# Design review: an antibody Fv against a helix-turn-helix regulator from Rhizobium meliloti

Target, a helix-turn-helix transcriptional regulator (possibly one domain of it): MNQQDCIERLRMRPAPRTFGHYDHNYQTISERQKEIIWLLSTGKEHQDIAEMLGICLMTVTRHLQRAKNATGCPTTTALIAHCLRRGIIQ

Starting binder, an antibody Fv with heavy and light variable domains: VH: EVQLVESGGVVVQPGGSLRLSCAASGFTLSRYTMSWVRQAPGKGLEWVSLISLVLSSKYYADSVKGRFTISRDNSKNSLYLQMSSLRAEDTALYYCASGGVYRSGGEKYRMDVWGKGTTVTVSS VL: DIQMTQSPSSLSASVGDRVTITCQASQVIIIDVNWYQQKPGKAPKLLIYDASNLQTGVPSRFSGSGSGTDFTFTISSLQPEDIATYYCQQKDDEPRTFGPGTKVDIK

Here is the predicted structure of the unmutated complex.
């Protein structure tokens, strides 16, 4: 299974989106998600992160989407800023 | 030559504590994901714990969470597993293993180094 | 946590036979599955990573395929030195989990 096959299978399963007043839901970001978010904050690209963690690229993306859903952040930029402001990463 | 050597396995009483050590040679342990994997007599492999190269994030199997602590000492190029509140079901051969990716000559390679294991027996 | 199951739990085959082992994940994962070989009294050895990639130095008779929940490991022509127990392991999420293993013997 190559990187392109991984991408194709993810496109068949769109992630649900949630948003609302209770999006102050402060679900704990997992340790794996913190690792990924921290690496992004240092300028690593998704492909670099996948290589460093030994997982496929789309699994990195899936973890990021889960973290965005858990925090109510609409973008990866917002997610990184949220985590820095809240002290979730440093 | 790359090598991992586990030590510290002994017979202990239920409820007891024990620290396992794993010394790496031939490579820098902190550049790779490090894990403990155990195998009870006559049983399959069970992943126990992992410490990542990033943030030193620590992960545990549910069966050991709250009782075991993984750590590493980069100055000694060593990995540790501090075990407490030991139970009979923790009896196993404990392996230290490394994973991750390294590059050589422009090619990407998968790290796969295991020790021979150290035996922990929990019995009264 | 993602549970992994394997089929069969054991098998016996003749030298030269094609051997197929399957592994199922309890949740949809992408391709983050490894296959390990463990010979009696030895540490496990990585054969296949990320569902289908052959580890360096591993004979080409070993192969893997699959995605989602169903993963397959194949030995195209069983050799006497392939007597071992084979494990799948998912690494899509932590904690990682191994399948229960498949013991392969020669008739």
């Amino acid at each position: 299974m190559n990187q392109q096959d991984c991408i194709e299978r993810l496109r068949m399963r769109p992630a649900p989106r949630t948003f609302g007043h209770y999006d102050h839901n402060y679900q704990t970001i997992s340790e794996r998600q913190k690792e990924i978010i921290w690496l992004l904050s240092t300028g690593k690209e998704h492909q670099d992160i996948a290589e460093m963690l030994g997982i496929c690229l789309m699994t990195v993306t899936r973890h990021l989407q889960r973290a965005k859903n858990a925090t109510g952040c609409p973008t990866t930029t917002a997610l990184i800023a949220h985590c820095l402001r809240r002290g979730i990463i440093q | 030559e790359v090598q991992l050597v586990e030590s510290g396995g002994v017979v202990v009483q239920p409820g007891g504590s024990l620290r396992l050590s794993c010394a790496a040679s031939g490579f820098t342990l902190s550049r790779y994901t490090m894990s403990w994997v155990r195998q009870a007599p006559g049983k399959g492999l069970e992943w126990v714990s992992l410490i990542s190269l990033v943030l030193s994030s620590k992960y545990y199997a549910d069966s050991v969470k709250g009782r075991f602590t993984i750590s590493r000492d980069n100055s000694k190029n060593s990995l540790y597993l501090q075990m407490s509140s030991l139970r009979a079901e923790d009896t196993a051969l404990y392996y230290c293993a490394s994973g991750g990716v390294y590059r050589s000559g422009g090619e990407k390679y998968r790290m796969d180094v295991w020790g021979k294991g150290t035996t922990v027996t929990v019995s009264s | 946590d993602i549970q992994m199951t394997q089929s069969p739990s054991s098998l016996s085959a003749s030298v030269g036979d094609r051997v197929t082992i399957t592994c199922q994940a309890s949740q949809v994962i992408i391709i983050d599955v490894n296959w390990y070989q463990q010979k009696p009294g030895k540490a496990p050895k990585l054969l296949i990573y990320d569902a289908s990639n052959l580890q360096t130095g591993v004979p080409s008779r070993f192969s893997g395929s699959g995605s989602g929940t169903d993963f397959t490991f194949t030995i195209s022509s069983l050799q006497p030195e392939d007597i071992a127990t084979y494990y799948c392991q998912q690494k899509d999420d932590e904690p990682r989990t191994f399948g229960p293993g498949t013991k392969v013997d020669i008739k």

## The site and the starting contacts

Helix-turn-helix proteins are best known for binding DNA. The surface used here combines helical residues, from Glu31 to Leu39, Glu51 to Leu53 and Met58 to Arg66, with a short loop, Gly54 to Cys56. It offers acidic, basic and greasy patches close together.

Binder residues are always labelled heavy or light below; the others belong to the target. Numbering runs sequentially along each chain, not by an antibody scheme. Everything said here about structure or binding is computed, and nothing has been measured.

In the starting model, the heavy chain's second binding loop (CDR-H2) covers Glu31, Glu35, Trp38 and Leu39, while CDR-H3 meets Glu51, notably through a salt bridge from heavy Arg103. On the light chain, CDR-L1 lies over Cys56, Met58, Thr59 and Arg62. CDR-L3 reaches Arg32, Gly54, Arg62 and His63. Each round below tests substitutions on the template, meaning the best-predicted design at that point.

## Heavy V101T

The substitution V101T in CDR-H3 brings no predicted change, and the template stays as it is. Heavy Val101 packs against Glu51; Thr101 makes no steady contact. Losing so small a greasy contact beside a charged residue probably costs little.

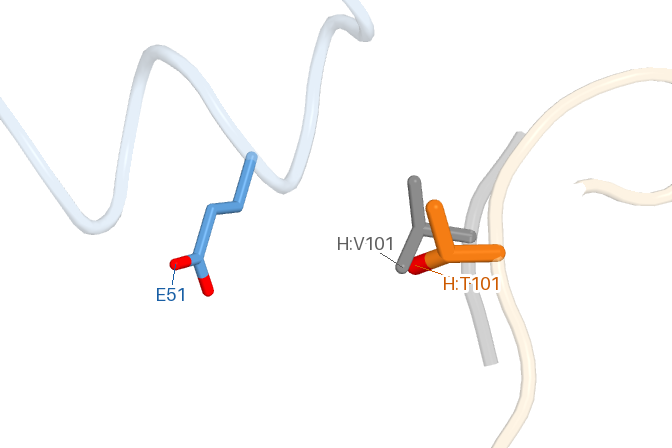
Heavy V101T beside the target's Glu51, with the old side chain in gray, the new one in orange and the target residue in blue. Only one of the repeated predictions is pictured each time, with dashes for its possible hydrogen bonds; the text counts only contacts that most of the models share.

## Heavy V54I with light D92A

V54I in CDR-H2 and D92A in CDR-L3 together give a plain predicted gain, and both enter the template. Heavy Val54 packs on Glu35, Trp38 and Leu39, whereas Ile54 keeps only Trp38 as a steady contact. Light Asp92 gives up its salt bridge with Arg62, but the backbone hydrogen bond from position 92 to His63 remains. Light Asp32 also comes to pack on Cys56. On balance the contacts do not explain the gain, and the pairing leaves each substitution's share unknown.

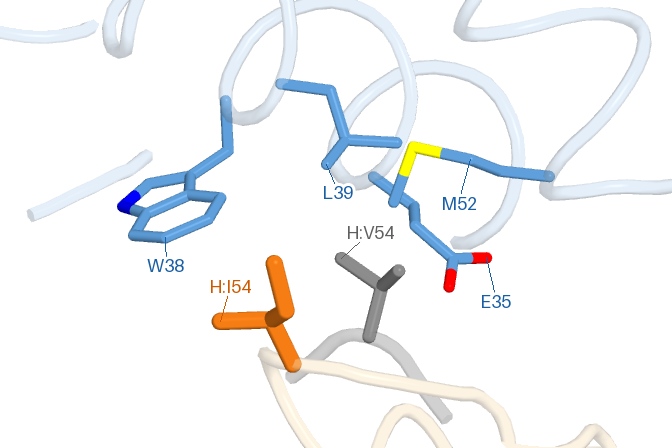
Heavy V54I near the target's Glu35, Trp38, Leu39 and Met52.

## Light I30F

For I30F in CDR-L1, the outcome is a large predicted gain, and Phe30 joins the template. Light Ile30 packs on Cys56 and Met58; Phe30 touches both and extends to Thr59 and Arg62. The likely reason is size: a broad aromatic ring can cover more of this mixed surface. Elsewhere, light Asp93 gains a salt bridge with Arg66, while light Asp32 no longer packs on Thr59.

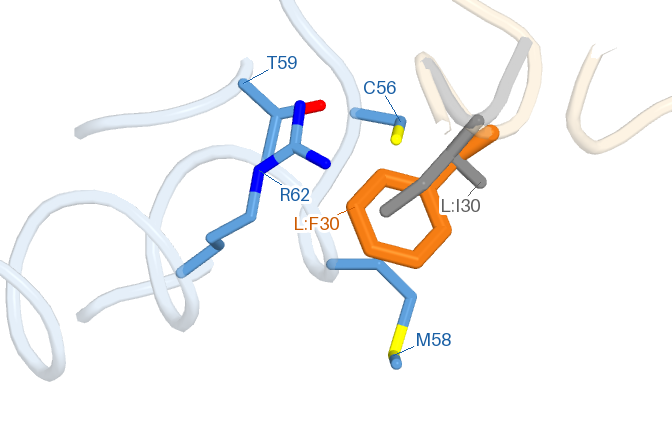
Light I30F against the target's Cys56, Met58, Thr59 and Arg62.

## Light V28A with light F30L

V28A and F30L, both in CDR-L1, bring a large predicted loss, so the template is kept. Light Val28 contributes a backbone hydrogen bond to Arg62, and light Phe30 covers Cys56, Met58, Thr59 and Arg62. With both changed, the model no longer settles on a placement. Each new side chain is smaller, so lost greasy surface may matter, but this round cannot separate the two.

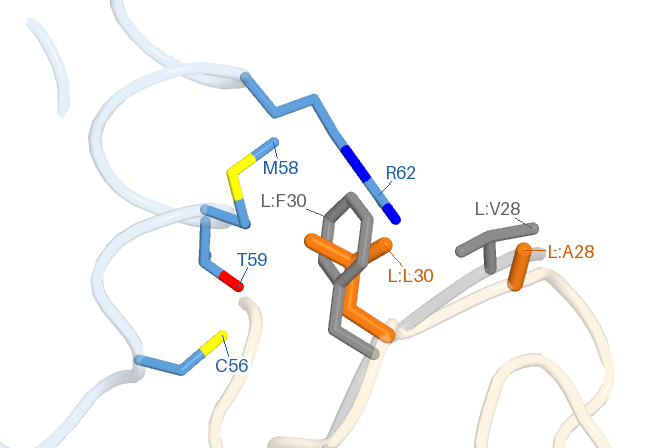
Light V28A and F30L near the target's Cys56, Met58, Thr59 and Arg62.

## Heavy V101I with light A92R

Combining V101I in CDR-H3 with A92R in CDR-L3 produces a large predicted loss; neither is carried forward. Heavy Val101 has only a marginal contact with Glu51, and light Ala92 holds His63 through its backbone. No reliable arrangement emerges for the pair. A plausible contributor is charge, since Arg92 would sit in a neighborhood that already holds Arg62 and Arg66, though the joint test does not isolate it.

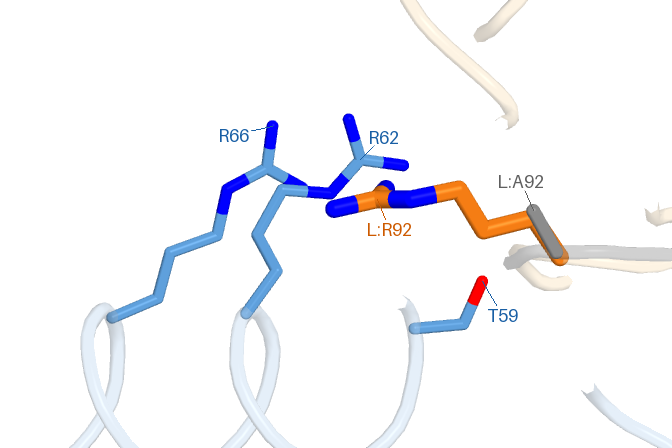
Light A92R laid onto the earlier design's pose, near the target's Thr59, Arg62 and Arg66.

## Heavy S57G

S57G in CDR-H2 leads to a plain predicted loss, and Ser57 stays. The serine side chain hydrogen-bonds to Glu35 and packs on it; glycine leaves only a faint contact. Glycine has no hydroxyl to offer the acidic residue, which is probably why the model marks it down.

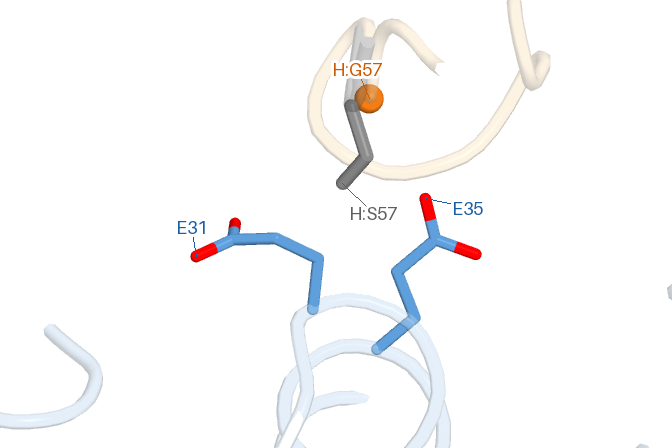
Heavy S57G beside the target's Glu31 and Glu35.

## Heavy K58H

K58H, next door in CDR-H2, makes no predicted difference, and the template is unchanged. Neither lysine nor histidine has a steady contact with the target. That fits a position whose side chain plays little direct part in the modelled interface.

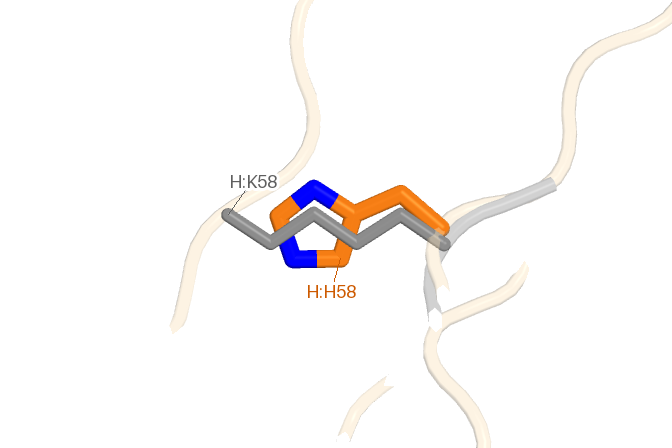
Heavy K58H, where no target residue is close enough to be drawn.

## Light D32S

In CDR-L1, D32S causes a large predicted loss, and Asp32 is retained. Its side chain hydrogen-bonds to Thr59 and to the backbone of Cys56, while also packing on Ile55 and Cys56. With serine, the model finds no dependable placement. Serine is polar too, but it is shorter and uncharged, so it may be a poor stand-in for the acid.

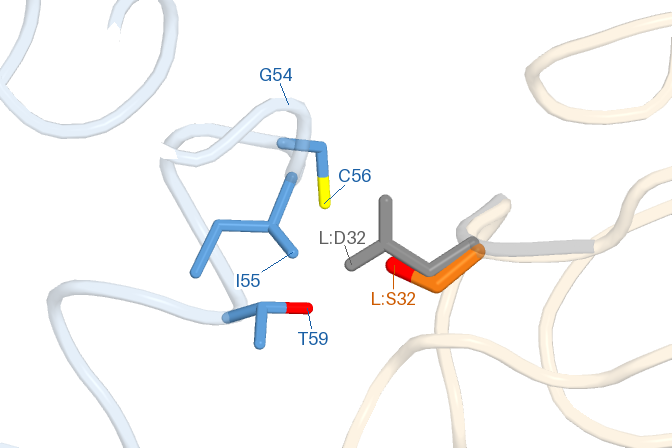
Light D32S laid onto the earlier design's pose, near the target's Gly54, Ile55, Cys56 and Thr59.

## Light V28D

V28D in CDR-L1 also carries a large predicted loss, leaving Val28 in the template. The valine's recorded contact is a backbone hydrogen bond to Arg62, and with aspartate the modelled placement becomes uncertain. An acid near an arginine might look attractive on charge alone, yet the prediction goes the other way. The contacts do not show why.

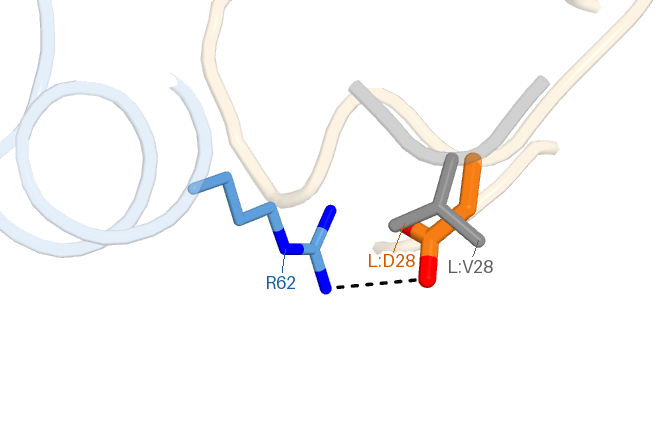
Light V28D near the target's Arg62.

## Light A92N

A92N in CDR-L3 yields a plain predicted loss, so Ala92 remains. Asparagine makes new side-chain hydrogen bonds to Thr59 and Arg62, but the backbone bond to His63 disappears. Light Asp93 loses its salt bridge with Arg66 and its packing on His63, and heavy Tyr59 loses a hydrogen bond to the backbone of Glu31. There are small gains too: heavy Ser57 now bonds to and packs on Glu31, and light Lys91 packs on Gly54. The new polar contacts perhaps do not repay those given up, particularly the charged pair.

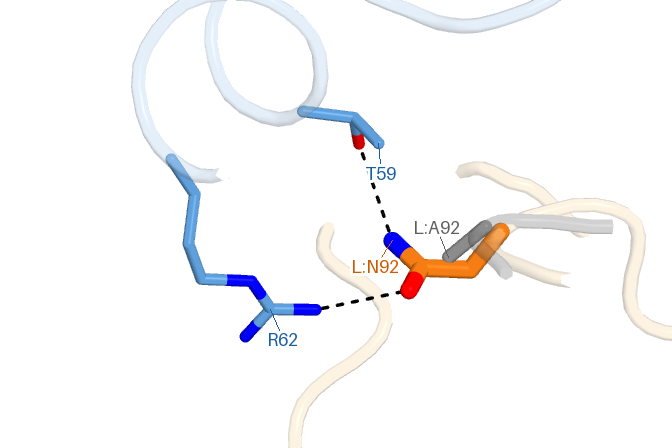
Light A92N beside the target's Thr59 and Arg62.

## Heavy L53Y

With L53Y in CDR-H2 comes a plain predicted gain, and Tyr53 enters the template. Heavy Leu53 only grazes Met52. Tyr53 packs on that residue and hydrogen-bonds to its backbone, a combination that suits a side chain both aromatic and polar. Nearby, heavy Ile54 also packs on Met52, and the backbone of heavy Leu55 bonds to Glu35.

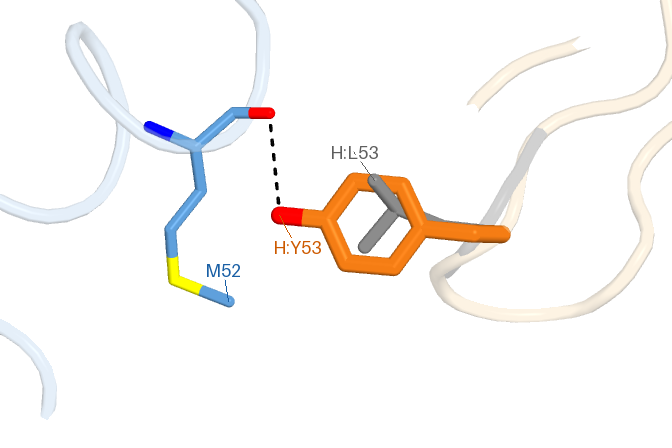
Heavy L53Y against the target's Met52.

## Light F30L with light D93Y

F30L in CDR-L1 and D93Y in CDR-L3 together give a large predicted loss, and neither is kept. Light Leu30 still packs on Cys56, Met58 and Arg62 but no longer on Thr59. Light Asp93 trades its salt bridge with Arg66 for a tyrosine that hydrogen-bonds to Arg62 and packs on His63 and Arg66; light Val28 gains packing on Arg62. The smaller side chain and the missing negative charge could each contribute, and the round does not divide the blame.

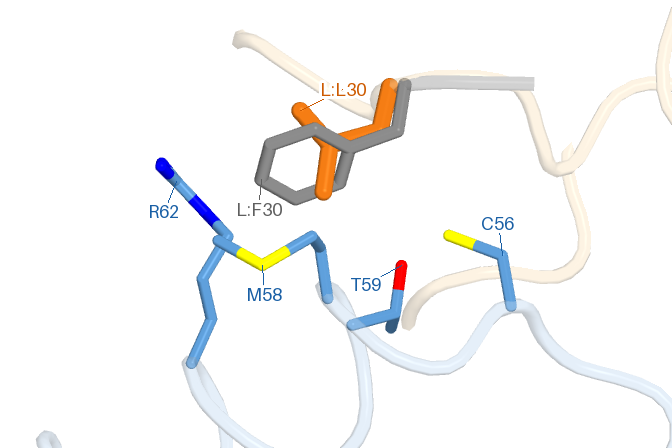
Light F30L near the target's Cys56, Met58, Thr59 and Arg62.

## Light D93E

D93E, alone in CDR-L3, leaves the prediction essentially level, and Asp93 stays in the template. Aspartate forms a salt bridge with Arg66; glutamate forms one with both Arg62 and Arg66. Since both residues are acidic, preserving the negative charge may be what counts, with the additional bridge adding no visible benefit.

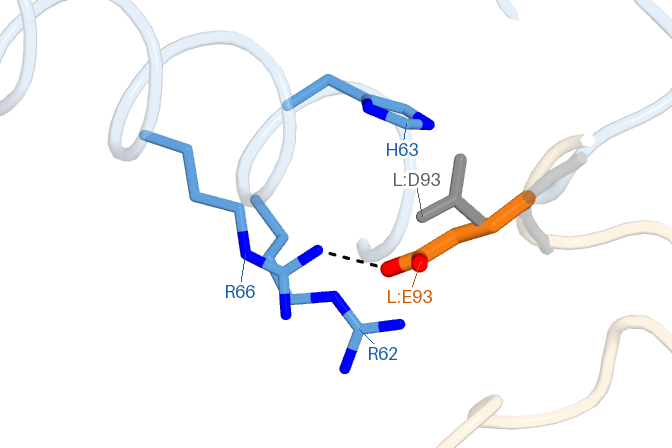
Light D93E near the target's Arg62, His63 and Arg66.

## Heavy G99N

G99N in CDR-H3 is predicted to be neutral, and the template does not change. Neither glycine nor asparagine makes a steady contact with the target, so the modelled interface offers little reason for a difference.

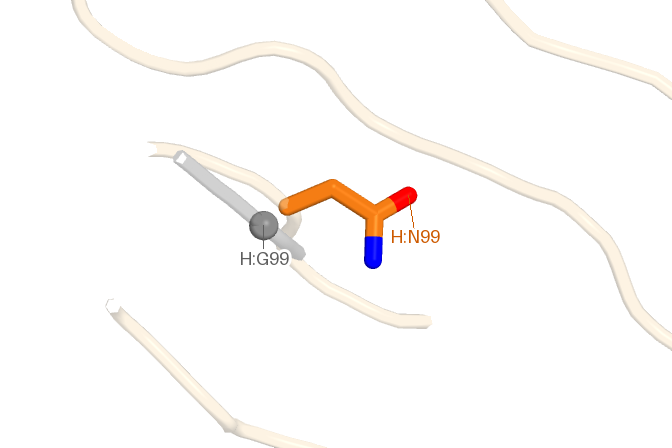
Heavy G99N, with no target residue close enough to be drawn.

## Heavy S52R with heavy S56E

S52R and S56E, both in CDR-H2, result in a large predicted loss; both serines are retained. Heavy Ser52 hydrogen-bonds to Glu35. Arg52 makes a salt bridge there and packs on Glu35 and Leu53, but it also lies near the like-charged Arg32. Heavy Ser56 merely brushes Glu35, and Glu56 has no steady contact. Around them, heavy Tyr53 loses both its contacts with Met52, and heavy Ile54 stops packing on Glu35. Light Gln27 and the backbone of light Ala92 gain hydrogen bonds, to Arg66 and Arg32 respectively. One new salt bridge may not offset the disrupted loop contacts, though the pair cannot be untangled.

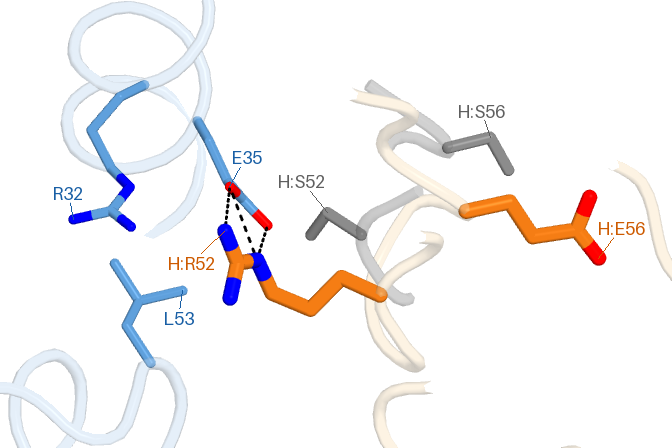
Heavy S52R and S56E near the target's Arg32, Glu35 and Leu53.

## Heavy Y32F

Y32F in CDR-H1 shows no predicted effect, and Tyr32 stays. Neither side chain has a steady contact with the target, so removing the tyrosine's hydroxyl gives up no modelled bond across the interface.

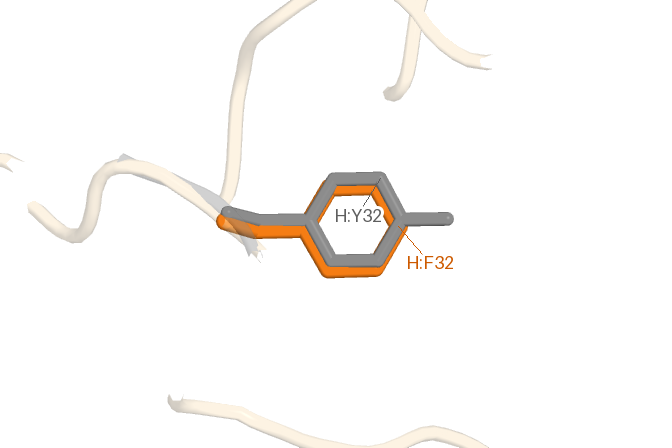
Heavy Y32F, where no target residue is close enough to be drawn.

## Light D32L

D32L in CDR-L1 is a large predicted loss, and Asp32 remains. The aspartate's bonds to Thr59 and the Cys56 backbone are again at stake, and the leucine version has no trustworthy modelled placement. A greasy side chain cannot replace those hydrogen bonds, which probably matters here.

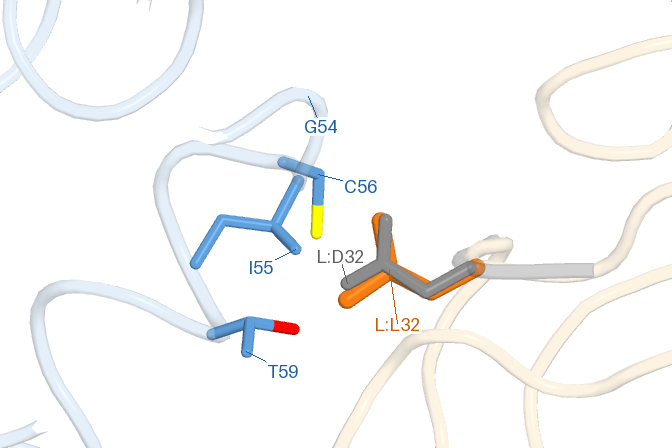
Light D32L laid onto the earlier design's pose, near the target's Gly54, Ile55, Cys56 and Thr59.

## Light D32W

At the same position, D32W meets a large predicted loss as well, so the template keeps its aspartate. Tryptophan is far bulkier and lacks the acid's charge, and its placement is likewise unresolved. Size alone evidently does not substitute for the small acid in these predictions.

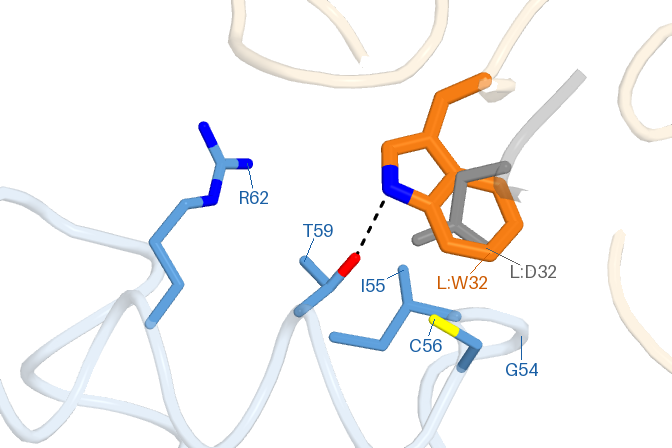
Light D32W near the target's Gly54, Ile55, Cys56, Thr59 and Arg62.

## The resulting design

The best-predicted design carries heavy L53Y and V54I with light I30F and D92A, a large predicted gain over the start.

Final binder: VH: EVQLVESGGVVVQPGGSLRLSCAASGFTLSRYTMSWVRQAPGKGLEWVSLISYILSSKYYADSVKGRFTISRDNSKNSLYLQMSSLRAEDTALYYCASGGVYRSGGEKYRMDVWGKGTTVTVSS VL: DIQMTQSPSSLSASVGDRVTITCQASQVIFIDVNWYQQKPGKAPKLLIYDASNLQTGVPSRFSGSGSGTDFTFTISSLQPEDIATYYCQQKADEPRTFGPGTKVDIK

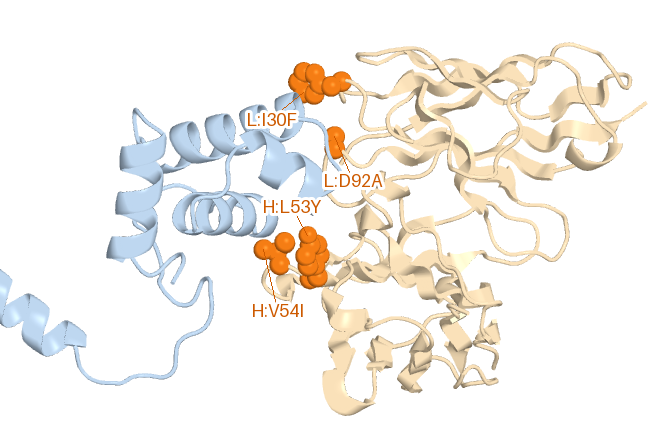
The whole final complex, with the target in pale blue, the binder in pale orange and the side chains that differ from the start as orange spheres.

## What this target wants from a binder

The predictions favor a light chain anchored at two CDR-L1 positions. Position 30 wants a broad aromatic: phenylalanine improves on isoleucine, while leucine appears only in losing pairs. Position 32 wants aspartate, reaching Thr59 and the Cys56 backbone; serine, leucine and tryptophan all fare much worse. Valine is the safer choice at position 28, where aspartate is costly and alanine is untested alone.

In CDR-L3, an acid at position 93 suits the arginines at 62 and 66, and aspartate and glutamate look interchangeable. Alanine is preferred to asparagine at position 92. Arginine there is suspect, but was tried only in a pair.

On the heavy chain, CDR-H2 does most of the work. Tyrosine at position 53 suits Met52, and serine at 57 suits Glu35. Isoleucine at 54 is reasonable, although its gain came jointly with light D92A. Keeping serines at 52 and 56 is prudent, since their charged replacements failed together. Heavy positions 32, 58 and 99 tolerated the single substitutions tried, as did 101 with threonine, so they seem less promising places to seek gains.

Above all, the predictions advise against trading an established network for one new contact: added hydrogen bonds or salt bridges did not reliably bring a gain.